Student: How does a small protein grip a surface made mostly of hydrophobic side chains, with an exposed strand edge and scattered charges? The target is a short chain dehydrogenase from Streptomyces, possibly just one domain: MFHCCRAVFPQMKRQNYGRILSFSSMSWRGNFGQVNYAAAKAGVVGMARTIALEGAPHGVTSNAIAPGLISTPMLSSMNDAARDKLASRVPMGHIGDPTDIAEAAAYLCSEAARYVTGVVLDVDGGISIGSALR

The starting design is an 83-residue minibinder: GREEIDRMIETLKDIYERAESPEELIRDYFNAFGDGSKYFQINVAFIKIEYEGLPNAEEKLLAHLKFSIQLMILTLEKLRERQ

Predicted complex (target, then binder):
């Protein structure tokens, strides 16, 4: 049984304002748990879209972000050659930074994003739509 | 306002620093934010599914949850700047 954002959603509806944002983490897990990755991604999409539809009459938006390869302590500790090899898989040619994710997230949580709902936004330098040969 | 965002950031930092297990992090997070105003949802069930059956699953799950908290902190900092 999946348990999700039920605790805050009724409160947001009463306020006639809300921003619900979910972070997916599938991109930085590589190939481990590929079946689990597909299930998790489908679940996030289904929940985000359902909550988006239910929240829409009440000024509540619901979106998800799917990060690509993002610099973490583990990736930062890799030698330069290993990091360059990972970066070469990204169409933009570099591993992203946590602030790249935070900027997209802040937009989706802002008043300006009032018409954006039900989206799963890839913030990944293009990796989800193809590997680069650079 | 900005003061509420600042309190959320400090609470998230405290959870990040103190948590030593996934269960502790999840409990502290939902105690702090479960019934309050907030922007974020952690999909714990989906994250647990990613690590089911893997070696060192508890350590990996905790690291994943802590990174999610870090992203929330950074997001709130950027959101504060946009307001």
């Amino acid at each position: 049984m999946f348990h999700c954002c039920r605790a805050v959603f009724p409160q947001m509806k009463r306020q006639n304002y809300g921003r619900i944002l979910s972070f997916s983490s599938m991109s930085w897990r590589g190939n481990f748990g590929q079946v689990n990755y597909a299930a998790a991604k489908a679940g996030v999409v289904g929940m985000a879209r359902t909550i988006a539809l239910e929240g829409a009459p009440h000024g509540v938006t619901s979106n998800a972000i799917a990060p690509g390869l993002i610099s973490t302590p583990m990736l930062s500790s890799m030698n330069d050659a290993a990091r360059d090899k990972l970066a070469s898989r990204v169409p933009m040619g570099h591993i992203g930074d946590p602030t790249d994710i935070a900027e997209a997230a802040a937009y989706l949580c802002s008043e300006a994003a009032r018409y954006v709902t039900g989206v799963v936004l890839d913030v990944d330098g293009g990796i989800s739509i193809g590997s680069a040969l650079r | 306002g900005r003061e509420e965002i600042d309190r959320m950031i400090e609470t998230l930092k405290d959870i990040y620093e103190r948590a030593e297990s996934p269960e502790e992090l999840i409990r502290d997070y939902f105690n702090a934010f479960g019934d309050g105003s907030k922007y974020f949802q952690i999909n714990v069930a989906f994250i647990k599914i990613e690590y089911e059956g893997l070696p060192n699953a508890e350590e990996k799950l905790l690291a994943h949850l802590k990174f999610s908290i870090q992203l929330m902190i950074l997001t709130l900092e950027k959101l504060r700047e946009r307001q």

Tutor: It has to match both shape and polarity. Its fourth helix lies against target Phe23, Pro98 and Ala105, its Gln41 forms a backbone hydrogen bond with target Leu21, and its Phe46 rests on the target helix bearing Val44. All structures and outcomes here are computed, not measured, so real binding may differ.

Student: How does the candidate Gly36Asp/Gln41Glu fare against the starting design, our first baseline?

Tutor: Worse, in the prediction. Loop residue Asp36 settles on target Val8, but strand residue 41 loses target Cys5 and its backbone bond to Leu21, and the binder shifts. A charge may suit that strand poorly, though neither mutation is isolated.

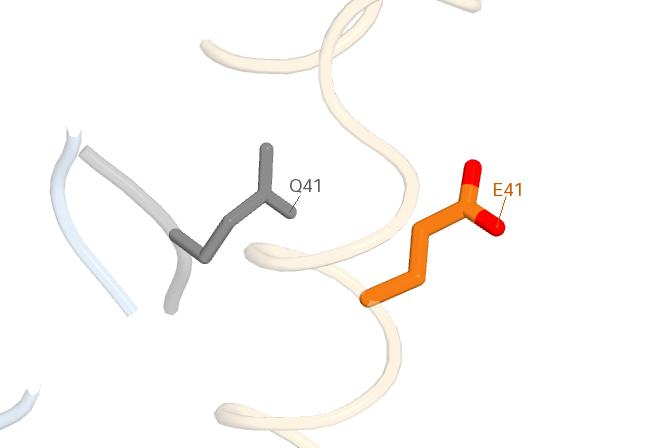
Gln41Glu, with no target residue near enough to draw; close-ups show old side chains gray, new ones orange and target residues blue. In every panel, a dashed line is a polar contact in that particular model; the text goes by what most predictions agree on, which may be fewer bonds.

Student: What does Ala45Met/Leu79Phe do to the bound state?

Tutor: It is predicted to destabilise it. Met45 reaches from a loop to target Phe2 and Val44, while Phe79, in the fourth helix, keeps target Cys109 but loses Ser110. The extra bulk may fit poorly at either position.

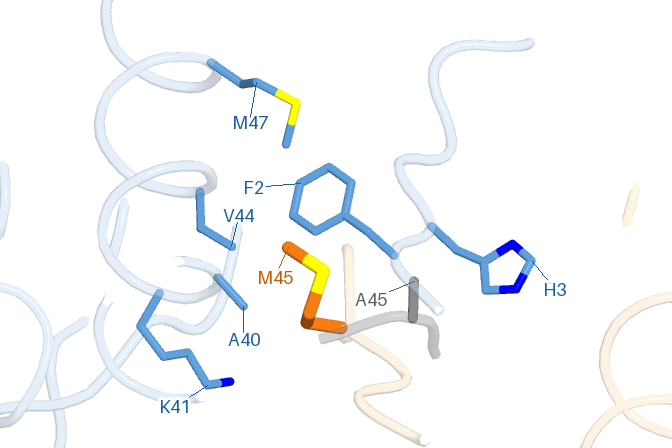
Ala45Met near target Phe2, Val44 and Met47.

Student: Does Ala45Trp/Phe67Ile hurt or help?

Tutor: It is expected to hurt. Trp45 covers target Met1, Phe2, Val44 and Met47, but Ile67 loses the ring's hold on target Thr72 and Pro98. Its helix neighbour Leu71 also leaves Pro98, so the new packing apparently cannot repay the old.

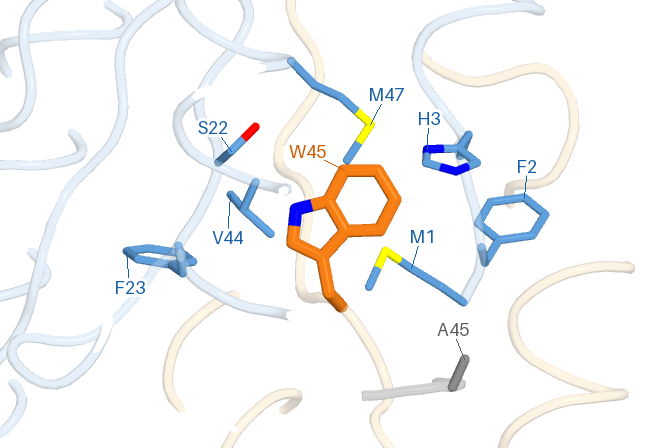
Ala45Trp near target Met1, Phe2, Val44 and Met47.

Student: Is Glu50Gly/Ser68Ile a better binder than the baseline?

Tutor: Yes, as modelled, and it becomes the baseline. Position 50, in the third helix, gives up a hydrogen bond to target Ser25, Ile68 brushes target Phe23, and binder His64 gains target Tyr37. Removing a charged side chain or adding a hydrophobic one may ease the fit.

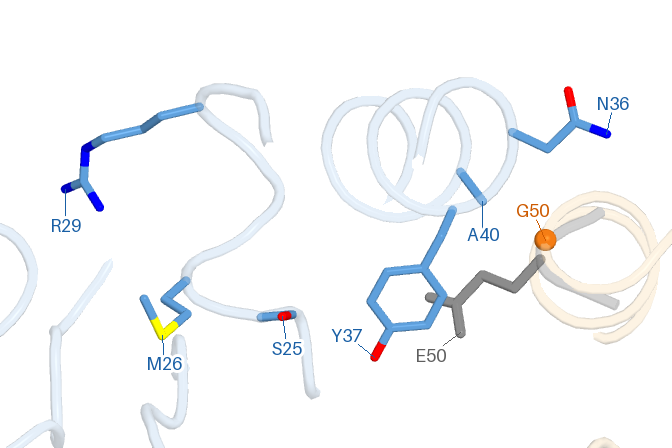
Glu50Gly near target Ser25, Asn36, Tyr37 and Ala40.

Student: Would Lys38Asp/Thr75Ile hold the target more firmly?

Tutor: No, far less firmly by prediction. Loop residue 38 loses its light touch on target Val8, Met12 and Arg19. Ile75, in the fourth helix, gains target Phe2, Phe23 and Ala102, but the binder shifts and its Gln41 loses the backbone bond. The larger side chain may displace the helix.

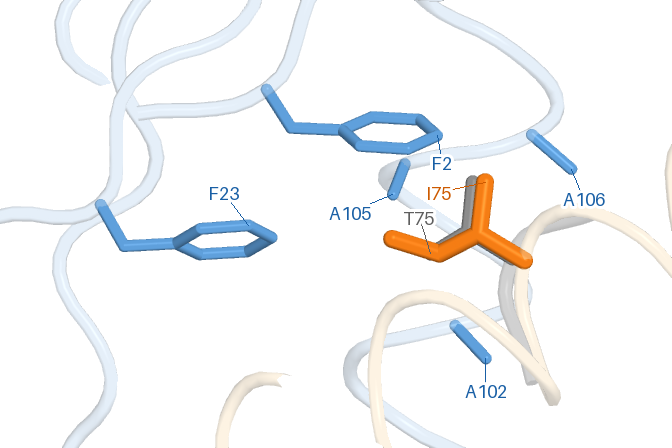
Thr75Ile near target Phe2, Phe23, Ala102 and Ala105.

Student: Does Asp35Glu/Gly36Asp enhance affinity?

Tutor: No, predicted affinity is comparable, so the baseline stays. Glu35 reaches target Ala7, while position 36 exchanges a faint contact with target Val8 for one with Gln11. Neither acid forms a salt bridge.

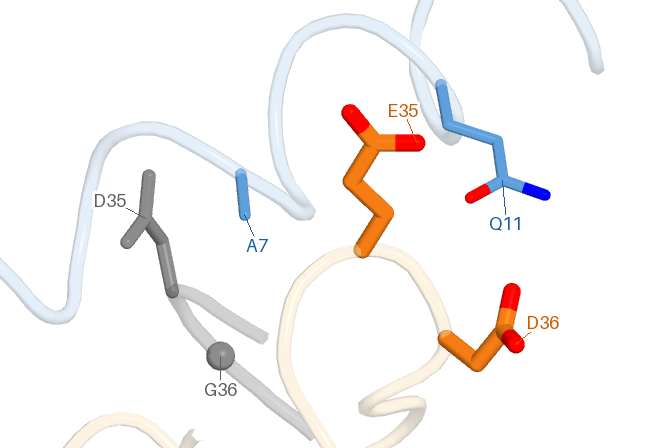
Asp35Glu/Gly36Asp near target Ala7 and Gln11.

Student: How does Gly50Asp/Tyr51Phe fare?

Tutor: About equally in the model. Asp50 restores a hydrogen bond to target Ser25, and the ring at 51 moves from target Tyr37 to Trp28. Binder Phe46 loses target Ala40, so gains and losses may cancel. An acid at 50 seems tolerable.

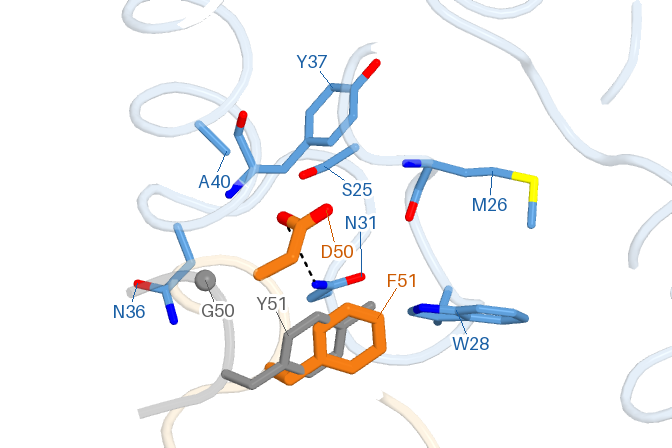
Gly50Asp/Tyr51Phe near target Ser25, Trp28 and Tyr37.

Student: How does Ile49Leu/Met72Gln affect the bound state?

Tutor: Its computed stability is essentially unaltered. Position 49 trades a backbone hydrogen bond to target Asn36 for packing on Ala40. Gln72 only grazes target Phe23, as methionine did, which may explain why polarity is tolerated there.

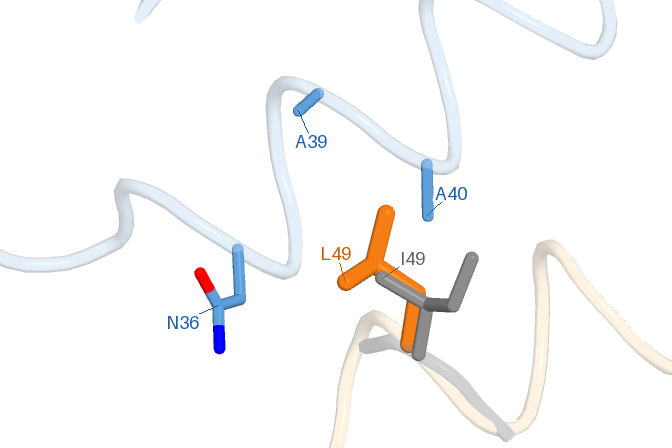
Ile49Leu near target Asn36, Ala39 and Ala40.

Student: Does Gln41Val/Thr75Met help or hurt?

Tutor: The prediction says it hurts. Val41 lies against target Leu21 and Phe23 but loses the backbone bond, while binder Lys38 forms one with target Arg19, suggesting altered strand pairing. Met75 adds target Cys109, yet binder Leu74 loses target Thr99.

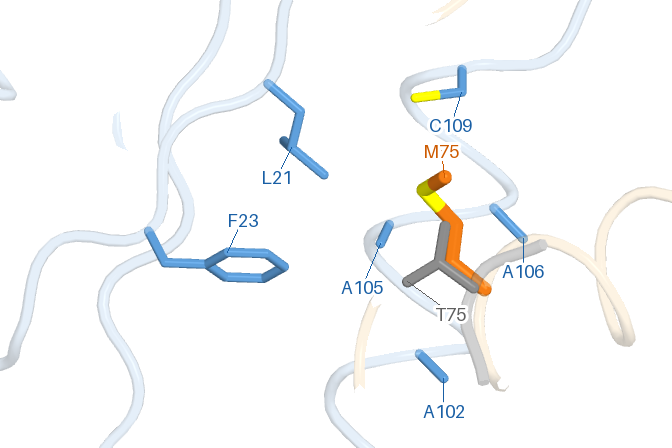
Thr75Met near target Ala105, Ala106 and Cys109.

Student: Is Ile42Val/His64Glu the better binder?

Tutor: Yes, by prediction, and both mutations enter the baseline. Strand residue 42 goes from skimming target Cys4 to nestling against Phe23. Position 64 swaps Tyr37 packing and a hydrogen bond to Lys41 for a salt bridge with that target lysine. Pairing opposite charges plausibly helps, though valine may contribute.

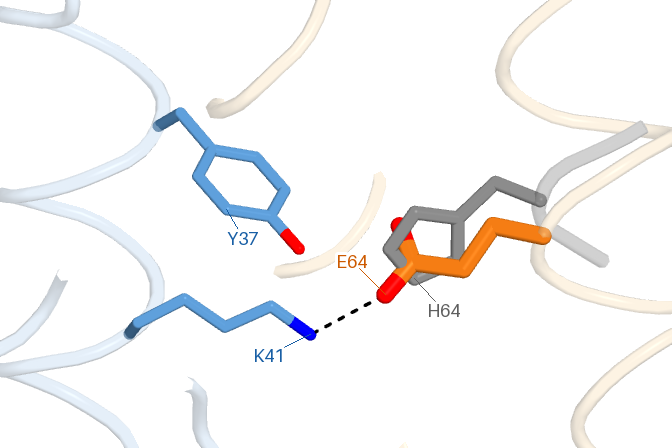
His64Glu near target Tyr37 and Lys41.

Student: Would Glu64Gln/Leu71Asn grip more firmly?

Tutor: No, the modelled grip is far weaker. Neutral Gln64 loses the salt bridge, and Asn71 keeps target Ile101 but loses Phe23 and Pro98. An amide is probably a poor substitute for leucine in that hydrophobic patch.

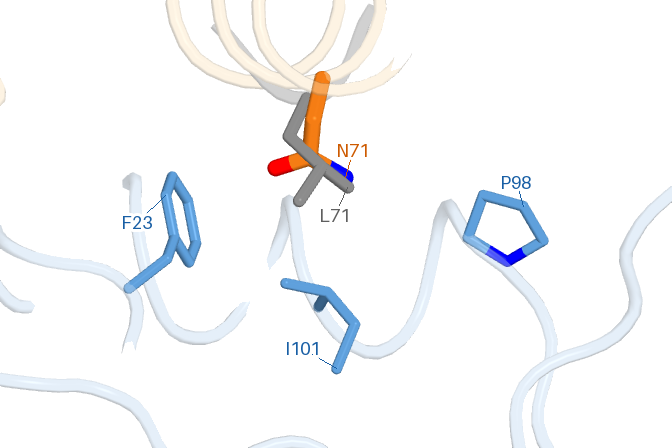
Leu71Asn near target Phe23, Pro98 and Ile101.

Student: Does Phe46Trp/Glu64Trp show enhanced affinity?

Tutor: No, predicted affinity is diminished. Phe46 lies across target Ala40, Gly43, Val44 and Met47, whereas Trp46 merely brushes Met1, perhaps because it is too large for that seat. Trp64 also forfeits the salt bridge.

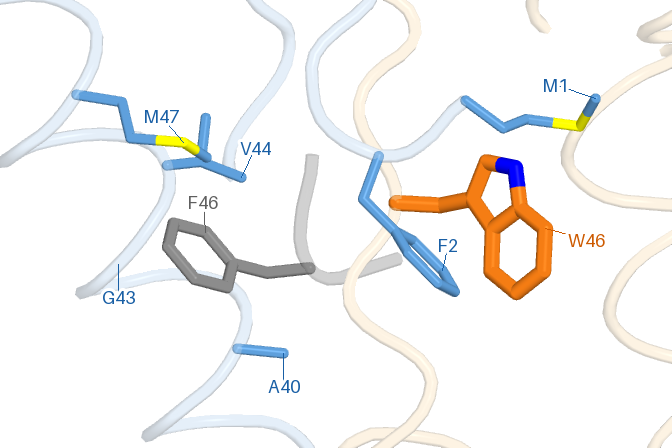
Phe46Trp near target Ala40, Gly43, Val44 and Met47.

Student: How does Ile49Met/Ile68Thr compare with the baseline?

Tutor: It is predicted to fare about equally. Met49 turns slight contacts with target Asn36 and Ala40 into packing on Ala39 and Ala40. Thr68, branched like isoleucine, still meets target Phe23. Both positions appear to allow some variety.

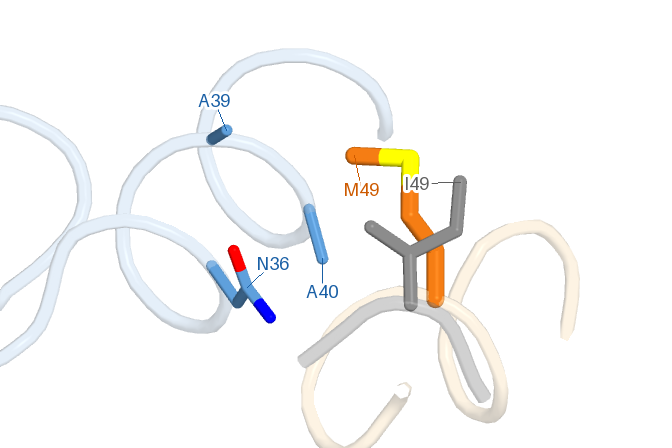
Ile49Met near target Asn36, Ala39 and Ala40.

Student: What does Asp35Glu/Gly36Asp do to the bound state on the present baseline?

Tutor: This time it is predicted to stabilise it, and the pair is carried forward. Both acids have only glancing contacts, but neighbouring Ser37 gains packing on target Met12 and hydrogen bonds to Gln15. The loop may be seated better. The earlier tie came before Ile42Val/His64Glu, so context seems to matter.

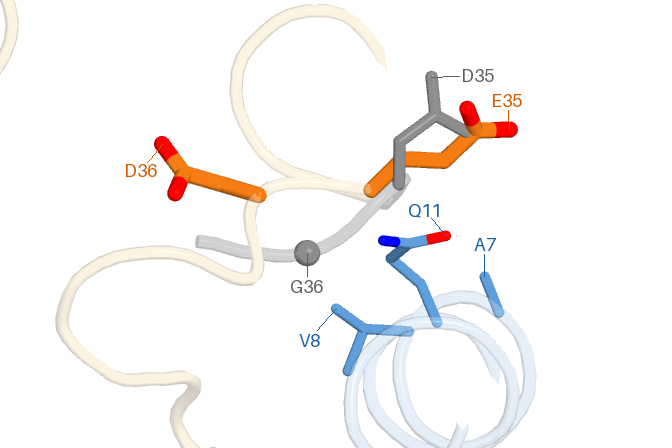
Asp35Glu/Gly36Asp near target Ala7, Val8 and Gln11.

Student: Does Ser37Ala/Glu64His hurt or help?

Tutor: It hurts greatly in the model. Ala37 keeps the backbone bond to target Gln15 but loses the hydroxyl's bond and the packing on Gln11 and Met12. His64 returns to target Tyr37 without a salt bridge. Either polar loss could matter.

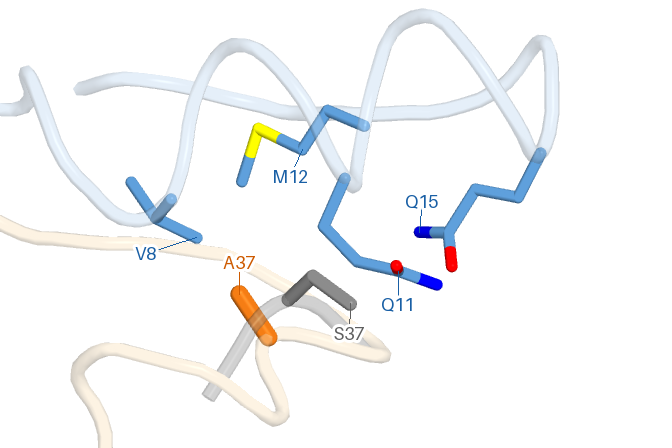
Ser37Ala near target Gln11, Met12 and Gln15.

Student: Is Asp36Val/Thr75Met a better binder?

Tutor: No, it is predicted to be a much poorer one. Val36 gains target His3, Arg6 and Ala7, while binder Ser37 loses target Met12 and its backbone bond to Gln15, suggesting a displaced loop. Met75 adds target Phe2 and Cys109, but again a larger residue there accompanies a loss.

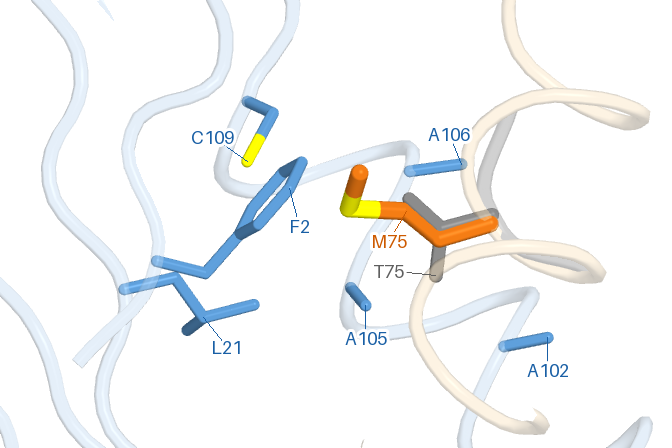
Thr75Met near target Phe2, Ala105, Ala106 and Cys109.

Student: Would Tyr51Val/Leu79Ala hold on more firmly?

Tutor: No, the expected hold is much looser. Val51 loses target Tyr37, and Ala79 scarcely reaches target Ala106, where leucine sits snugly. Both shorter side chains probably leave hydrophobic surface uncovered.

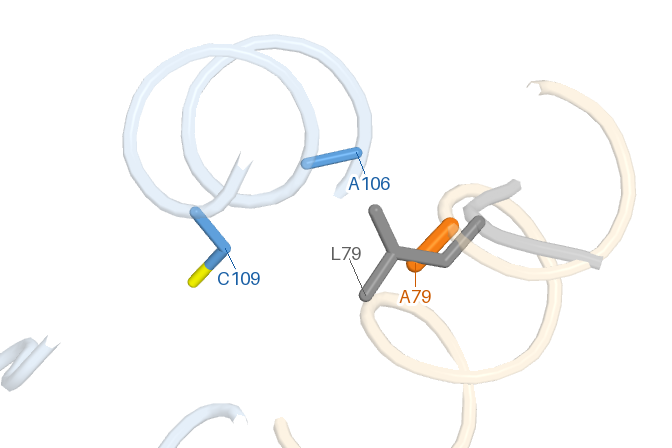
Leu79Ala near target Ala106 and Cys109.

Student: Is affinity enhanced with Ser37Asn/Leu71Met?

Tutor: No, computed affinity falls sharply. Asn37 loses both hydrogen bonds to target Gln15, so polarity alone seems insufficient. Met71 keeps target Phe23, Pro98 and Ile101, although binder Phe67 leaves Pro98. The loop is the likelier cause, but neither mutation is isolated.

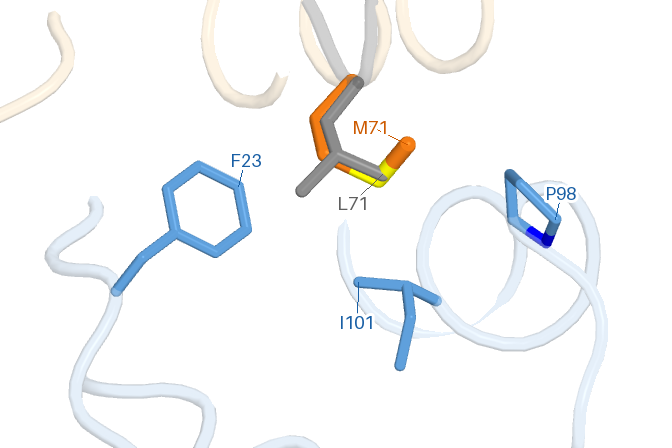
Leu71Met near target Phe23, Pro98 and Ile101.

Student: How does Asp36Phe/Glu64Met fare?

Tutor: Worse, according to the prediction. Phe36 finds no lasting partner, and binder Ser37 exchanges a hydrogen bond to target Gln15 for one to Gln11. Met64 only skims target Tyr37 and cannot pair with the charge of Lys41.

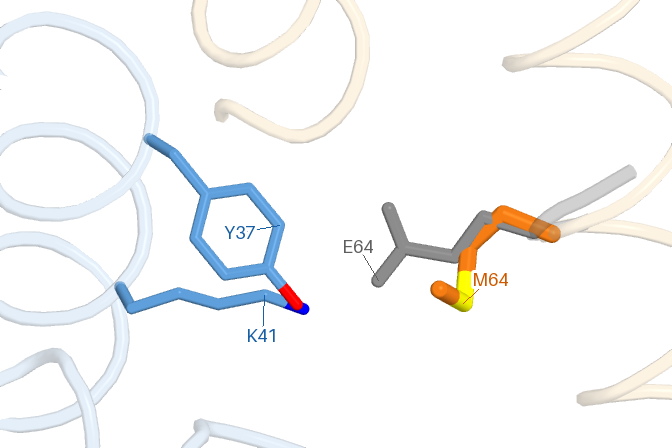
Glu64Met near target Tyr37 and Lys41.

Student: Which design comes out best overall?

Tutor: The one carrying Asp35Glu/Gly36Asp/Ile42Val/Glu50Gly/His64Glu/Ser68Ile. It is predicted to bind far better than the start, with a confidently modelled interface: GREEIDRMIETLKDIYERAESPEELIRDYFNAFGEDSKYFQVNVAFIKIGYEGLPNAEEKLLAELKFIIQLMILTLEKLRERQ

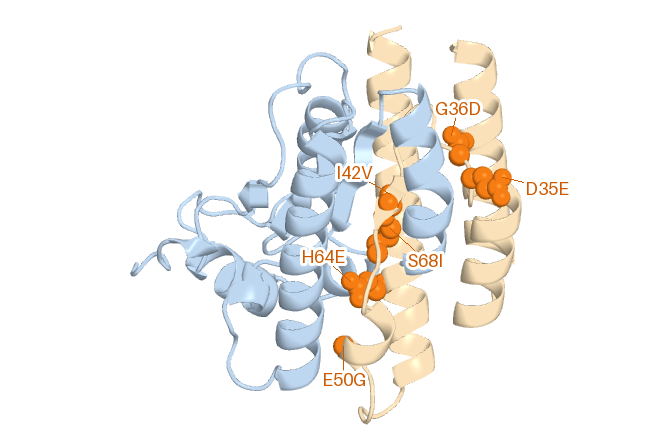
The final complex, with the target pale blue, the binder pale orange and side chains that differ from the start as orange spheres.

Student: What does this target want from a binder?

Tutor: The predictions favor hydrophobic side chains of fitting size: binder Phe46 over target Gly43 and Val44, Phe67 and Leu71 around target Pro98, Val42 against target Phe23, an aromatic ring at 51, and Leu79 on target Ala106. A compact Thr75 appears to suit the target's neighbouring alanines.

They also favor well-placed polar partners. Binder Gln41 and Asn43 pair with the backbone of target Arg19 and Leu21, and Ser37 bonds to target Gln15, apparently supported by the acidic pair before it. Binder Glu64 and Lys78 form salt bridges with target Lys41 and Glu103. Binder positions 49, 50, 68 and 72 look more permissive.

Since mutations always come in pairs, individual effects remain inferences. Still, the predictions favor avoiding extra bulk at binder positions 45, 46 and 75, shrinking the hydrophobic anchors, replacing Ser37 or Gln41, and removing the charge at 64. New hydrophobic contacts seem to be of little use when they disturb the existing fit.